The target is a hemolysin from Acidobacteriota.

Target sequence: MPTTAVLVHDCGNPLAKTVLFRVGMAQTLEDVIKCQRLRCLVFNCELGEGLDSSSQCGLDRDPFDFICDHLMVHEAATGKLAGTYRMQSGYRAKGNLGYYGEQFFDFRPFEPLRSEVLELGRACVHEKYRNTSVLHMLWKGIARYSQSCGARYLIGCRSLSSQDEDEGMALYETLREKYLAAPSLRTRPVEGRQCKPSGTHAAPPRPPRLFRAYLDISARVCGPPAIDREFKTIDFLTLVDLQALPNRVRTRFF

Starting minibinder sequence: MTKEEKKLKEVEKELEIAAKELAKEKGLTVKEKMAILQEIFYELADPEESFNDYRKIIQKQWKKFA

A model of the two together, with the target as the first chain:
């Protein structure tokens, strides 16, 4: 997928200068390292989550980085990396390390859909650019990528930066009311990854910004969350069916 | 042969040697072997080179652990 320059401005401020962003895929190892550095800055330094090894080297990286393709949004004027996602098709997962999410969730419901799955992960937007169109640029890049590989289902984890299992289950209980996936697309955490509530009813936290944004474009929650003690998160497996998008959402991405 | 092609072959050769040694390690999981090989790769590779070329090399070597 070639690099594309996109003219974007801050729609909420009529006096703001236009900022040009470029959307493209990582082409060099240096590009991937830029993605890893941004991920470490956001996950480890800002959110207090992420792998211990990432804090030691300043880069968030794992073996999936050499399987996935890496989507990048740069501020054109500075070359600064503003946002990233990584992604792999269901077939690429099968031929290599499996789905990343299989470490935490039972993916058997998705086996019949493998040819149409795109797994997403490691999404982050630099804090400087969170009041900009960068997140929407990332989603447009994902939509284009999904067309190139015939994907219909976007599947990936959305995280709460927490190790409080009561908090995770409380959030799930609020989300299941409106956002639970269809029965055939429901999952459970694998053995050893289940959140185990203490019996004390915790107040549900507000979902993180990227999580809320994903729900707003019609993402569904596939089931109870999993605890990730290495990345220090509570993960919710989510799904977007691109053929079921509301017209207003489809128009924004296609 | 270009400078870039020579570097790619040097990296491939060094990774193959490391992967053969890692494949013999009985005390390491497949995932641990992959992670170790990945760290060796970062030390050898030229960051300005093609990511696609480099990842094909490391993916080929990872199959030795399967």
């Amino acid at each position: 997928m070639p690099t594309t320059a996109v003219l974007v401005h801050d729609c909420g401020n009529p006096l703001a200068k236009t900022v040009l962003f470029r959307v493209g895929m990582a082409q060099t190892l240096e590009d991937v390292i830029k993605c890893q550095r941004l991920r470490c800055l956001v996950f480890n330094c800002e959110l207090g989550e992420g792998l211990d090894s990432s804090s030691q080297c300043g880069l968030d990286r794992d073996p999936f980085d050499f399987i996935c393709d890496h989507l990048m949004v740069h501020e054109a004027a500075t070359g600064k990396l503003a946002g990233t996602y990584r992604m792999q098709s269901g077939y690429r997962a099968k031929g290599n390390l499996g789905y990343y999410g299989e470490q935490f969730f039972d993916f058997r419901p998705f086996e019949p859909l493998r040819s149409e799955v795109l797994e997403l992960g490691r999404a982050c937007v630099h804090e400087k650019y969170r009041n900009t169109s960068v997140l929407h640029m990332l989603w447009k890049g994902i939509a284009r990528y999904s067309q190139s590989c015939g994907a219909r289902y976007l599947i990936g984890c959305r995280s709460l930066s927490s190790q409080d299992e009561d908090e995770g289950m409380a959030l799930y209980e609020t989300l299941r009311e409106k956002y639970l996936a269809a029965p055939s697309l429901r999952t459970r955490p694998v053995e050893g990854r289940q959140c185990k509530p203490s019996g004390t009813h915790a107040a549900p936290p507000r979902p993180p910004r990227l999580f809320r944004a994903y729900l707003d474009i019609s993402a569904r929650v596939c089931g109870p969350p999993a605890i990730d003690r290495e990345f220090k998160t509570i993960d919710f497996l989510t799904l977007v069916d691109l053929q079921a998008l509301p017209n207003r959402v489809r128009t924004r991405f296609f | 042969m270009t400078k870039e092609e020579k570097k790619l072959k040097e990296v491939e050769k060094e990774l193959e040697i490391a992967a053969k040694e890692l494949a013999k390690e009985k005390g390491l999981t497949v995932k641990e072997k992959m992670a170790i090989l990945q760290e060796i790769f970062y030390e050898l590779a030229d960051p300005e080179e093609s990511f696609n070329d480099y990842r094909k090399i490391i993916q080929k070597q990872w199959k030795k652990f399967a």

All structures here are computed rather than measured, and every verdict on binding is a prediction drawn from a modeled interface.

Problem: Give a verdict on F51V, in the binder's third helix: is predicted binding tighter, looser or the same?

Solution: Looser. The binder's F51 lies against target residues T28, L29, V32, F66 and H70, and makes a backbone-to-backbone hydrogen bond with the target's Q27. Valine keeps that bond and touches Q27, T28 and V32, but no longer reaches L29, F66 or H70. The binder's R55 and Q59 also change hydrogen-bond partners. The likely cost is the nonpolar surface that a small side chain leaves uncovered. The starting design remains the parent sequence, the best so far and the one each new variant is built on and compared with.

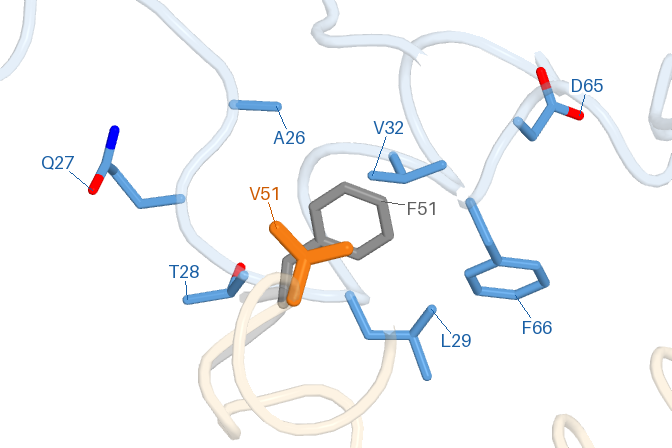
F51V beside target residues including Q27, L29, V32 and F66, with the old side chain in gray, the new one in orange and the target's residues in blue. Here and below, any dashes link polar atoms that lie close in one sampled model; the text follows the consensus of the predictions, so the two can differ.

Problem: Is the F51Y variant predicted to be worse at binding the target than the parent sequence?

Solution: Yes, it is worse. Tyrosine keeps most of the ring's contacts and adds hydrogen bonds to the backbone of the target's D65 and C68, but it loses touch with L29. A hydroxyl must shed water to enter an interface, and the new bonds may not repay both that and the lost contact. F51 stays.

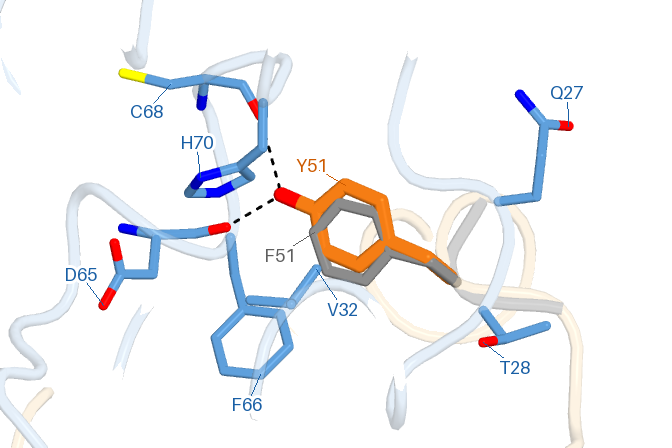
F51Y with target residues T28, V32, D65, F66, C68 and H70.

Problem: If the loop swap S50Q were adopted, would it be worth keeping for binding purposes?

Solution: Not especially; predicted binding hardly changes. The binder's S50 only grazes the target's Q27, and the longer glutamine grazes T28 as well. Next door, the binder's F51 loses contact with the target's H70. Such glancing contacts seem to count for little, and the swap is set aside.

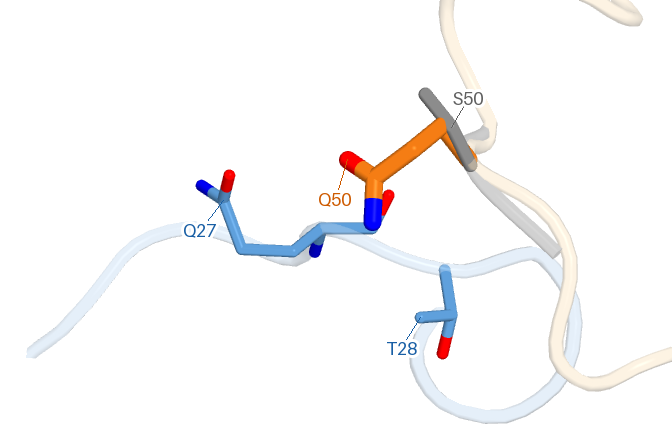
S50Q near the target's Q27 and T28.

Problem: After R55A, in the third helix, how well is this binder expected to bind?

Solution: Probably better than before. The binder's R55 leans on the target's F66, hydrogen-bonds to the backbone of I67 and C68, and forms a salt bridge with D69, but it also sits near the target's positively charged R92. Alanine keeps only the F66 contact. Meanwhile, the binder's Q38 gains contact with the target's D62 and P63, and F51 trades H70 for D65. Arginine's polar bonds may be offset by charge repulsion and the cost of pinning down a long, flexible side chain. R55A joins the parent sequence.

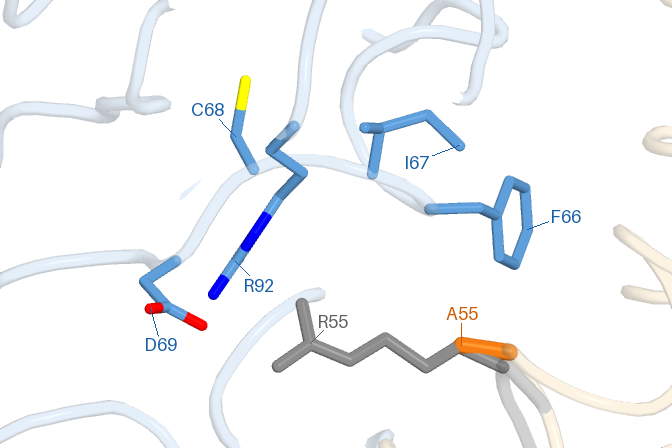
R55A with the target's F66, I67, C68, D69 and R92.

Problem: Rate A55V as a modification to the binder's predicted binding.

Solution: Most likely very harmful. Valine touches the target's F66 just as alanine does, and the only listed loss is between the binder's Q38 and the target's D62, which hardly explains so large a drop. Unlike alanine or arginine, valine branches right beside the backbone. That shape suits helices less well and could crowd F66. The parent sequence keeps A55.

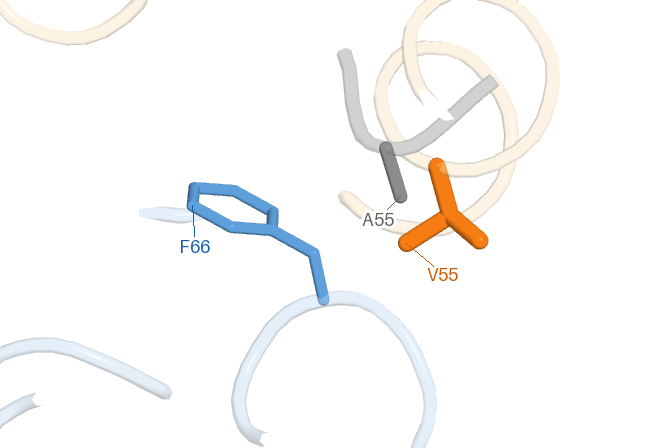
A55V beside the target's F66.

Problem: Might the A45F variant, changed in the loop between the second and third helices, be expected to bind more poorly?

Solution: Yes, much poorer binding is expected. The binder's A45 just brushes the target's L29, whereas phenylalanine presses against L29 and I33. More hydrophobic contact would ordinarily look attractive, so the contacts alone do not explain the result. Perhaps the ring strains a loop whose backbone hydrogen-bonds to the target's L29 and E30. The swap is dropped.

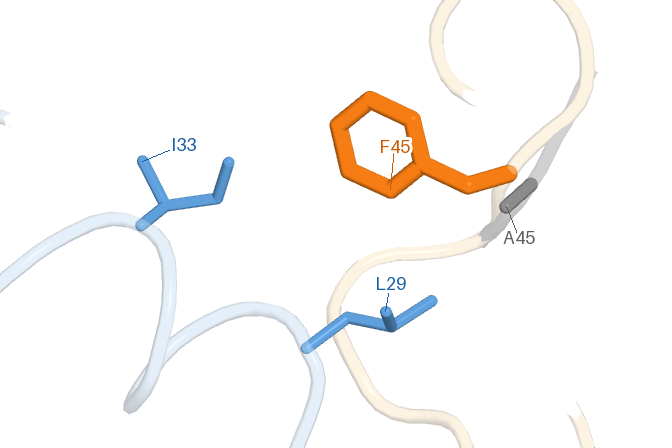
A45F with the target's L29 and I33.

Problem: Does the model call I58S, in the third helix, tighter, looser or the same?

Solution: Far looser. The binder's I58 is one of several side chains gathered around the target's F66. With serine there, the model cannot place the binder reliably, so there are no new contacts to interpret. A small polar group plausibly leaves a hole in this hydrophobic cluster. I58 stays.

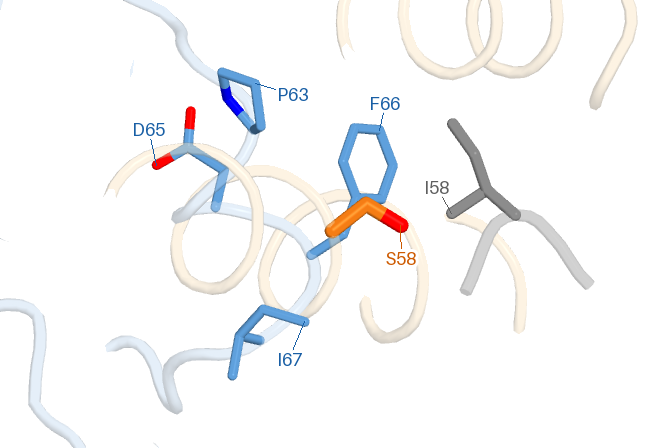
I58S overlaid on the parent sequence's pose, with the target's P63, D65, F66 and I67.

Problem: Is the loop variant E49Y predicted to bind worse than the parent sequence?

Solution: No, it is far better. Glutamate and tyrosine at binder position 49 make the same backbone-to-backbone hydrogen bond with the target's L29, and neither side chain has a contact of its own with the target. The contacts therefore leave the gain unexplained. Tyrosine may help hold the loop in a shape that suits the target, though that is conjecture. The parent sequence now carries both R55A and E49Y.

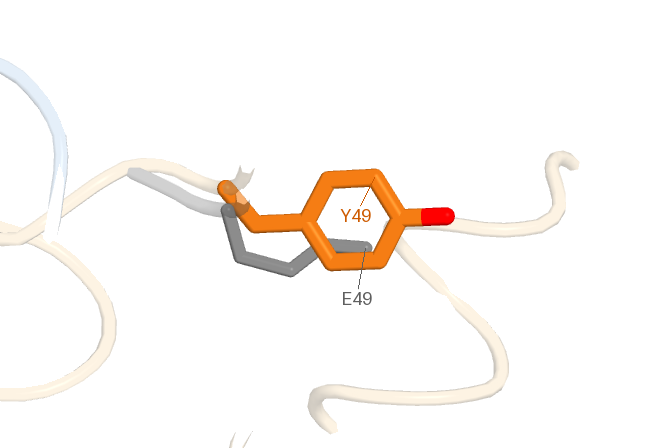
E49Y, with no target residue close enough to be drawn.

Problem: Would I58K be worth keeping for binding purposes?

Solution: No, predicted binding declines sharply. As with serine, the model finds no trustworthy arrangement of the complex. Lysine is long enough to reach where isoleucine meets the target's F66, but it brings a charge into greasy surroundings. Together, the two swaps suggest that this position needs nonpolar bulk, so the parent sequence keeps I58.

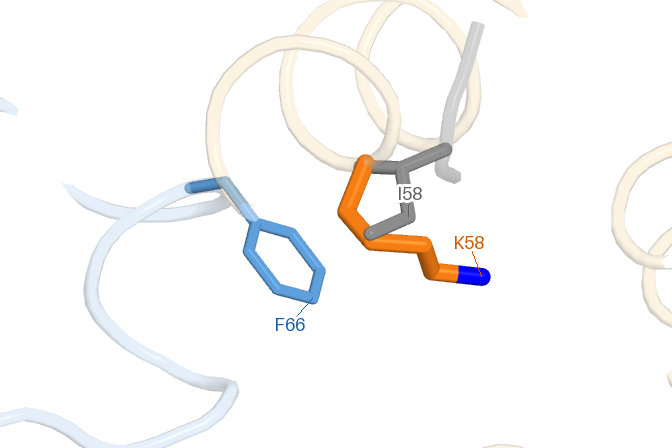
I58K beside the target's F66.

Problem: With K31Y in its second helix, how well should this binder bind?

Solution: Probably about as well as before. The binder's K31 hydrogen-bonds to the target's Q103 in the starting design, but only skims it in the current parent sequence. Tyrosine rests against the target's P63 instead. Aromatic rings often pair well with proline, yet this pairing brings no predicted benefit, and K31 is retained.

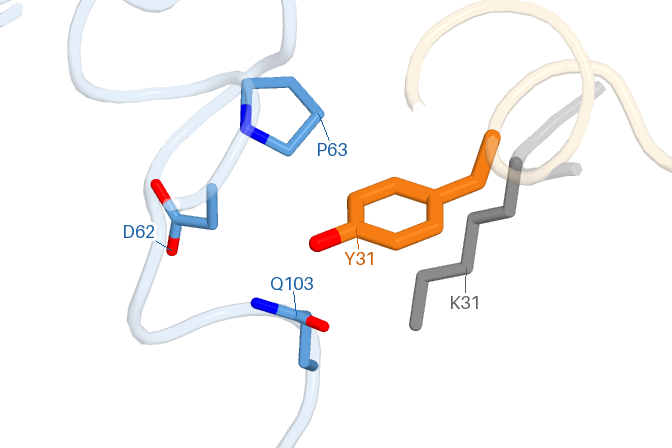
K31Y with the target's D62, P63 and Q103.

Problem: How does A55R rate as a change to predicted binding?

Solution: Neutral, most likely. The returning arginine recovers its hydrogen bonds to the backbone of the target's I67 and C68 and its salt bridge with D69, along with its uncomfortable proximity to R92. The binder's F51 switches from the target's D65 back to H70. Alanine's earlier advantage does not show now that Y49 is present, so it may be modest or depend on the rest of the sequence. In neither comparison do arginine's extra bonds put it ahead, and A55 stays.

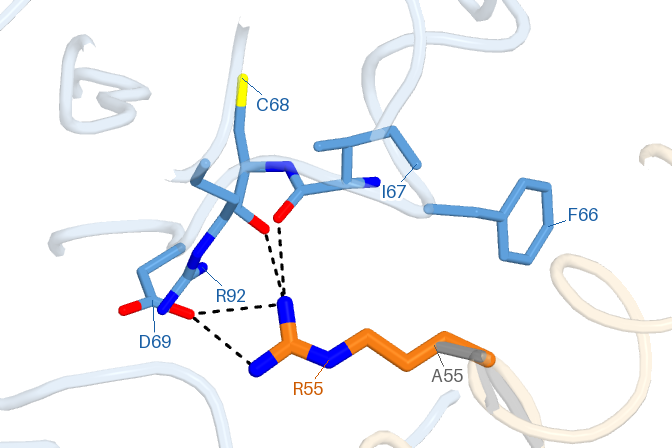
A55R with the target's F66, I67, C68, D69 and R92.

Problem: Might the E25K variant be expected to bind the target more poorly?

Solution: No; binding should be similar. Position 25 lies in a binder loop, and neither glutamate nor lysine makes a lasting contact with the target. That is probably why even a charge reversal passes unnoticed. The parent sequence is unchanged.

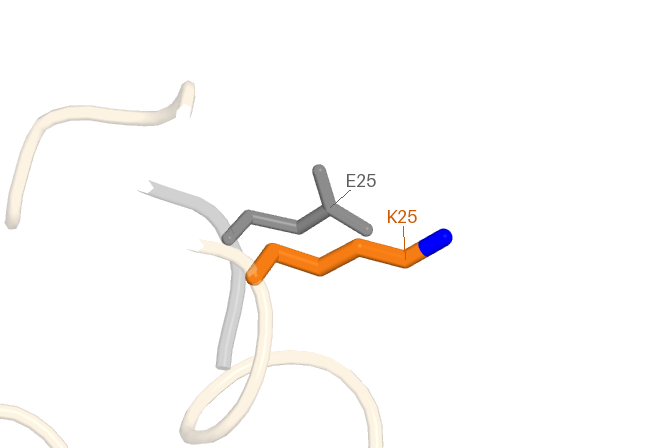
E25K, with no target residue near enough to appear.

Problem: What is the verdict on Y49T: tighter, looser or the same predicted binding?

Solution: Much looser. Threonine preserves the backbone hydrogen bond with the target's L29, so once again the contacts offer no explanation. Threonine is uncharged too, which suggests that tyrosine's advantage involves more than removing glutamate's charge. The ring's size or its influence on the loop may matter. Y49 is kept.

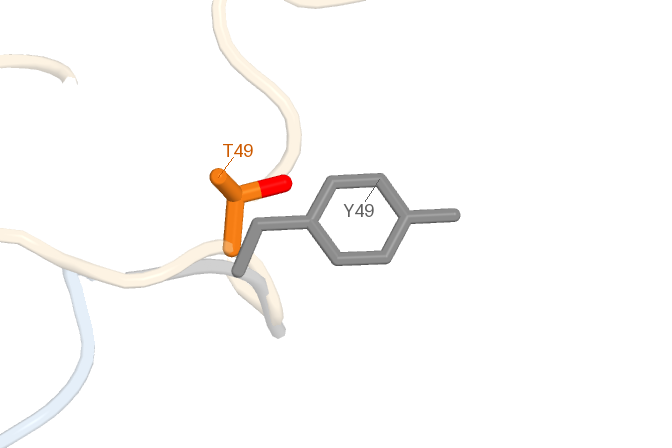
Y49T, with no target residue within drawing range.

Problem: Does the model rank F41L, in the second helix, below the parent sequence for binding?

Solution: No, it is equivalent. The binder's F41 touches the target's L29 and F66, while leucine touches only F66. The binder's F51 also exchanges the target's D65 for H70. A smaller hydrophobic side chain seems sufficient here, perhaps because other binder residues still cover L29. With nothing gained, F41 remains.

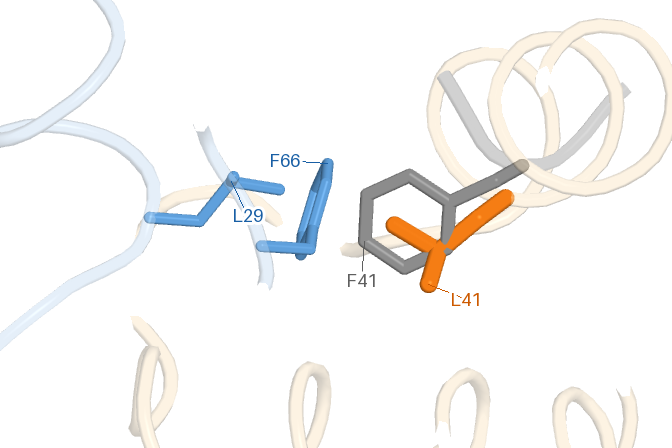
F41L with the target's L29 and F66.

Problem: If K31R were adopted, would it earn its place on binding grounds?

Solution: Not really; predicted binding is about level. Arginine keeps the positive charge and, like lysine, makes only slight contact with the target's Q103. With lysine, tyrosine and arginine all faring alike, binder position 31 appears to contribute little. The swap is not carried forward.

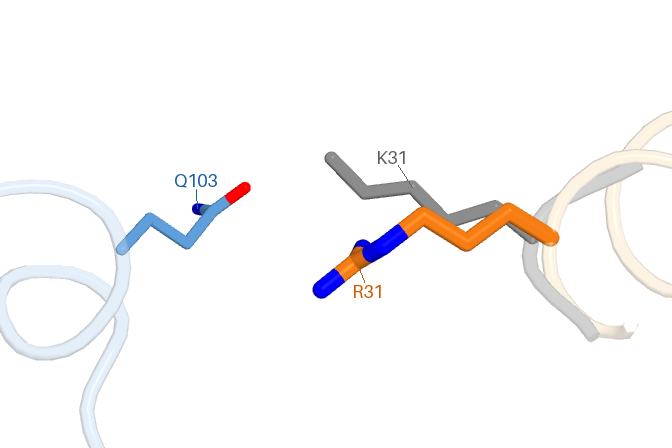
K31R near the target's Q103.

Problem: After S50N, how well is the binder predicted to bind?

Solution: Probably about as well as before. Serine and asparagine both make only glancing contact with the target's Q27 and T28. This matches the glutamine result and suggests that the binder's loop accepts a range of neutral polar side chains at this spot. S50 stays.

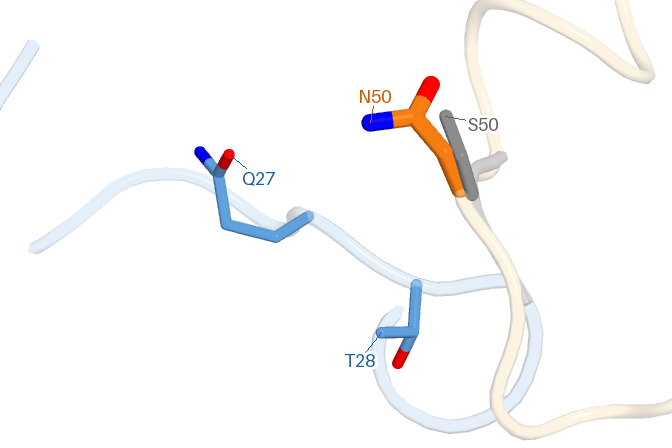
S50N near the target's Q27 and T28.

Problem: Rate Y42F, in the second helix, for its effect on predicted binding.

Solution: Harmful, most likely. The binder's Y42 lays its ring against the target's R61 and F66 and hydrogen-bonds to Q36. Phenylalanine keeps the ring contacts and adds one with I33, but lacks the hydroxyl for Q36. Since the hydroxyl is the only chemical difference, that bond is the likely loss. Compare binder position 51, where adding a hydroxyl lowers predicted binding: the group's value depends on its surroundings. Y42 is retained.

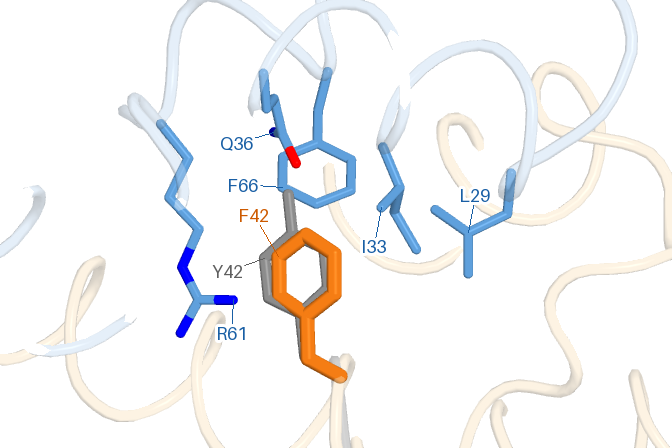
Y42F with the target's L29, I33, Q36, R61 and F66.

Problem: Now that the parent sequence carries Y49, might A55V be expected to bind more poorly?

Solution: Yes, far poorer binding is expected. Valine still meets the target's F66, but contacts disappear elsewhere: the binder's M34 parts from the target's P63, F51 from D65, and Q59 from I67. These scattered losses fit the idea that a side chain branched near the backbone nudges the binder out of position. Valine fares badly in both backgrounds, and A55 stays.

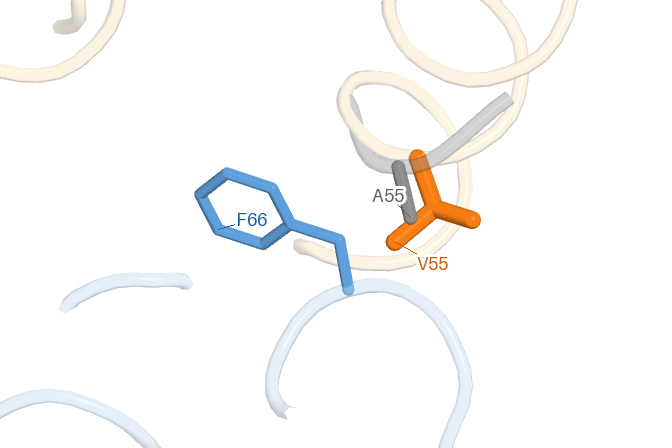
A55V against the target's F66.

The best design overall carries R55A and E49Y. It is predicted to bind far better than the starting design, and its interface is modeled with confidence.

Final sequence: MTKEEKKLKEVEKELEIAAKELAKEKGLTVKEKMAILQEIFYELADPEYSFNDYAKIIQKQWKKFA

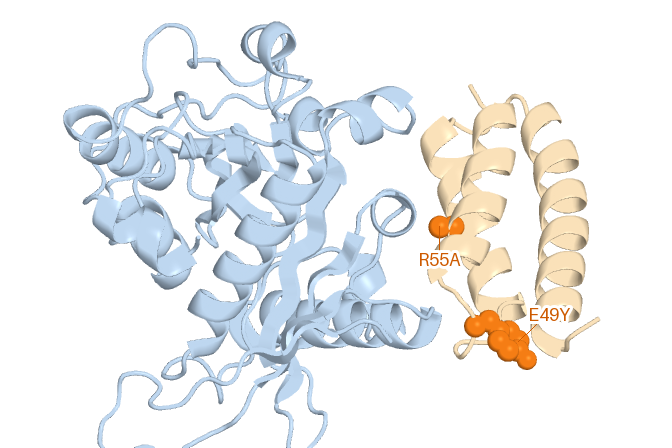
The whole final complex, with the target in pale blue, the binder in pale orange and the side chains that differ from the start as orange spheres.

The predictions favor a binder that surrounds the target's F66 and L29 with well-fitted nonpolar side chains. Binder residues Q38, F41, Y42, F51, A55, I58, Q59 and W62 all meet F66, while F41, F51 and Y54 cover L29. M34 and W62 extend the interface to the target's P63 and L97, and E39 forms a salt bridge with its R61, though these positions are untested. The binder's P47, Y49 and F51 add backbone hydrogen bonds to the target's Q27, L29 and E30.

On the binder, the model prefers phenylalanine at 51, isoleucine at 58, a tyrosine at 42 that can hydrogen-bond to the target's Q36, and tyrosine at 49 for reasons the contacts do not reveal. Alanine suits 55, with arginine comparable once Y49 is present. Position 41 accepts phenylalanine or leucine, and 25, 31 and 50 tolerate the swaps tried. The predictions argue against a polar or charged residue at 58, valine at 55, a bulky ring at 45, glutamate or threonine at 49, removing the hydroxyl at 42, and either shrinking the side chain or adding a hydroxyl at 51.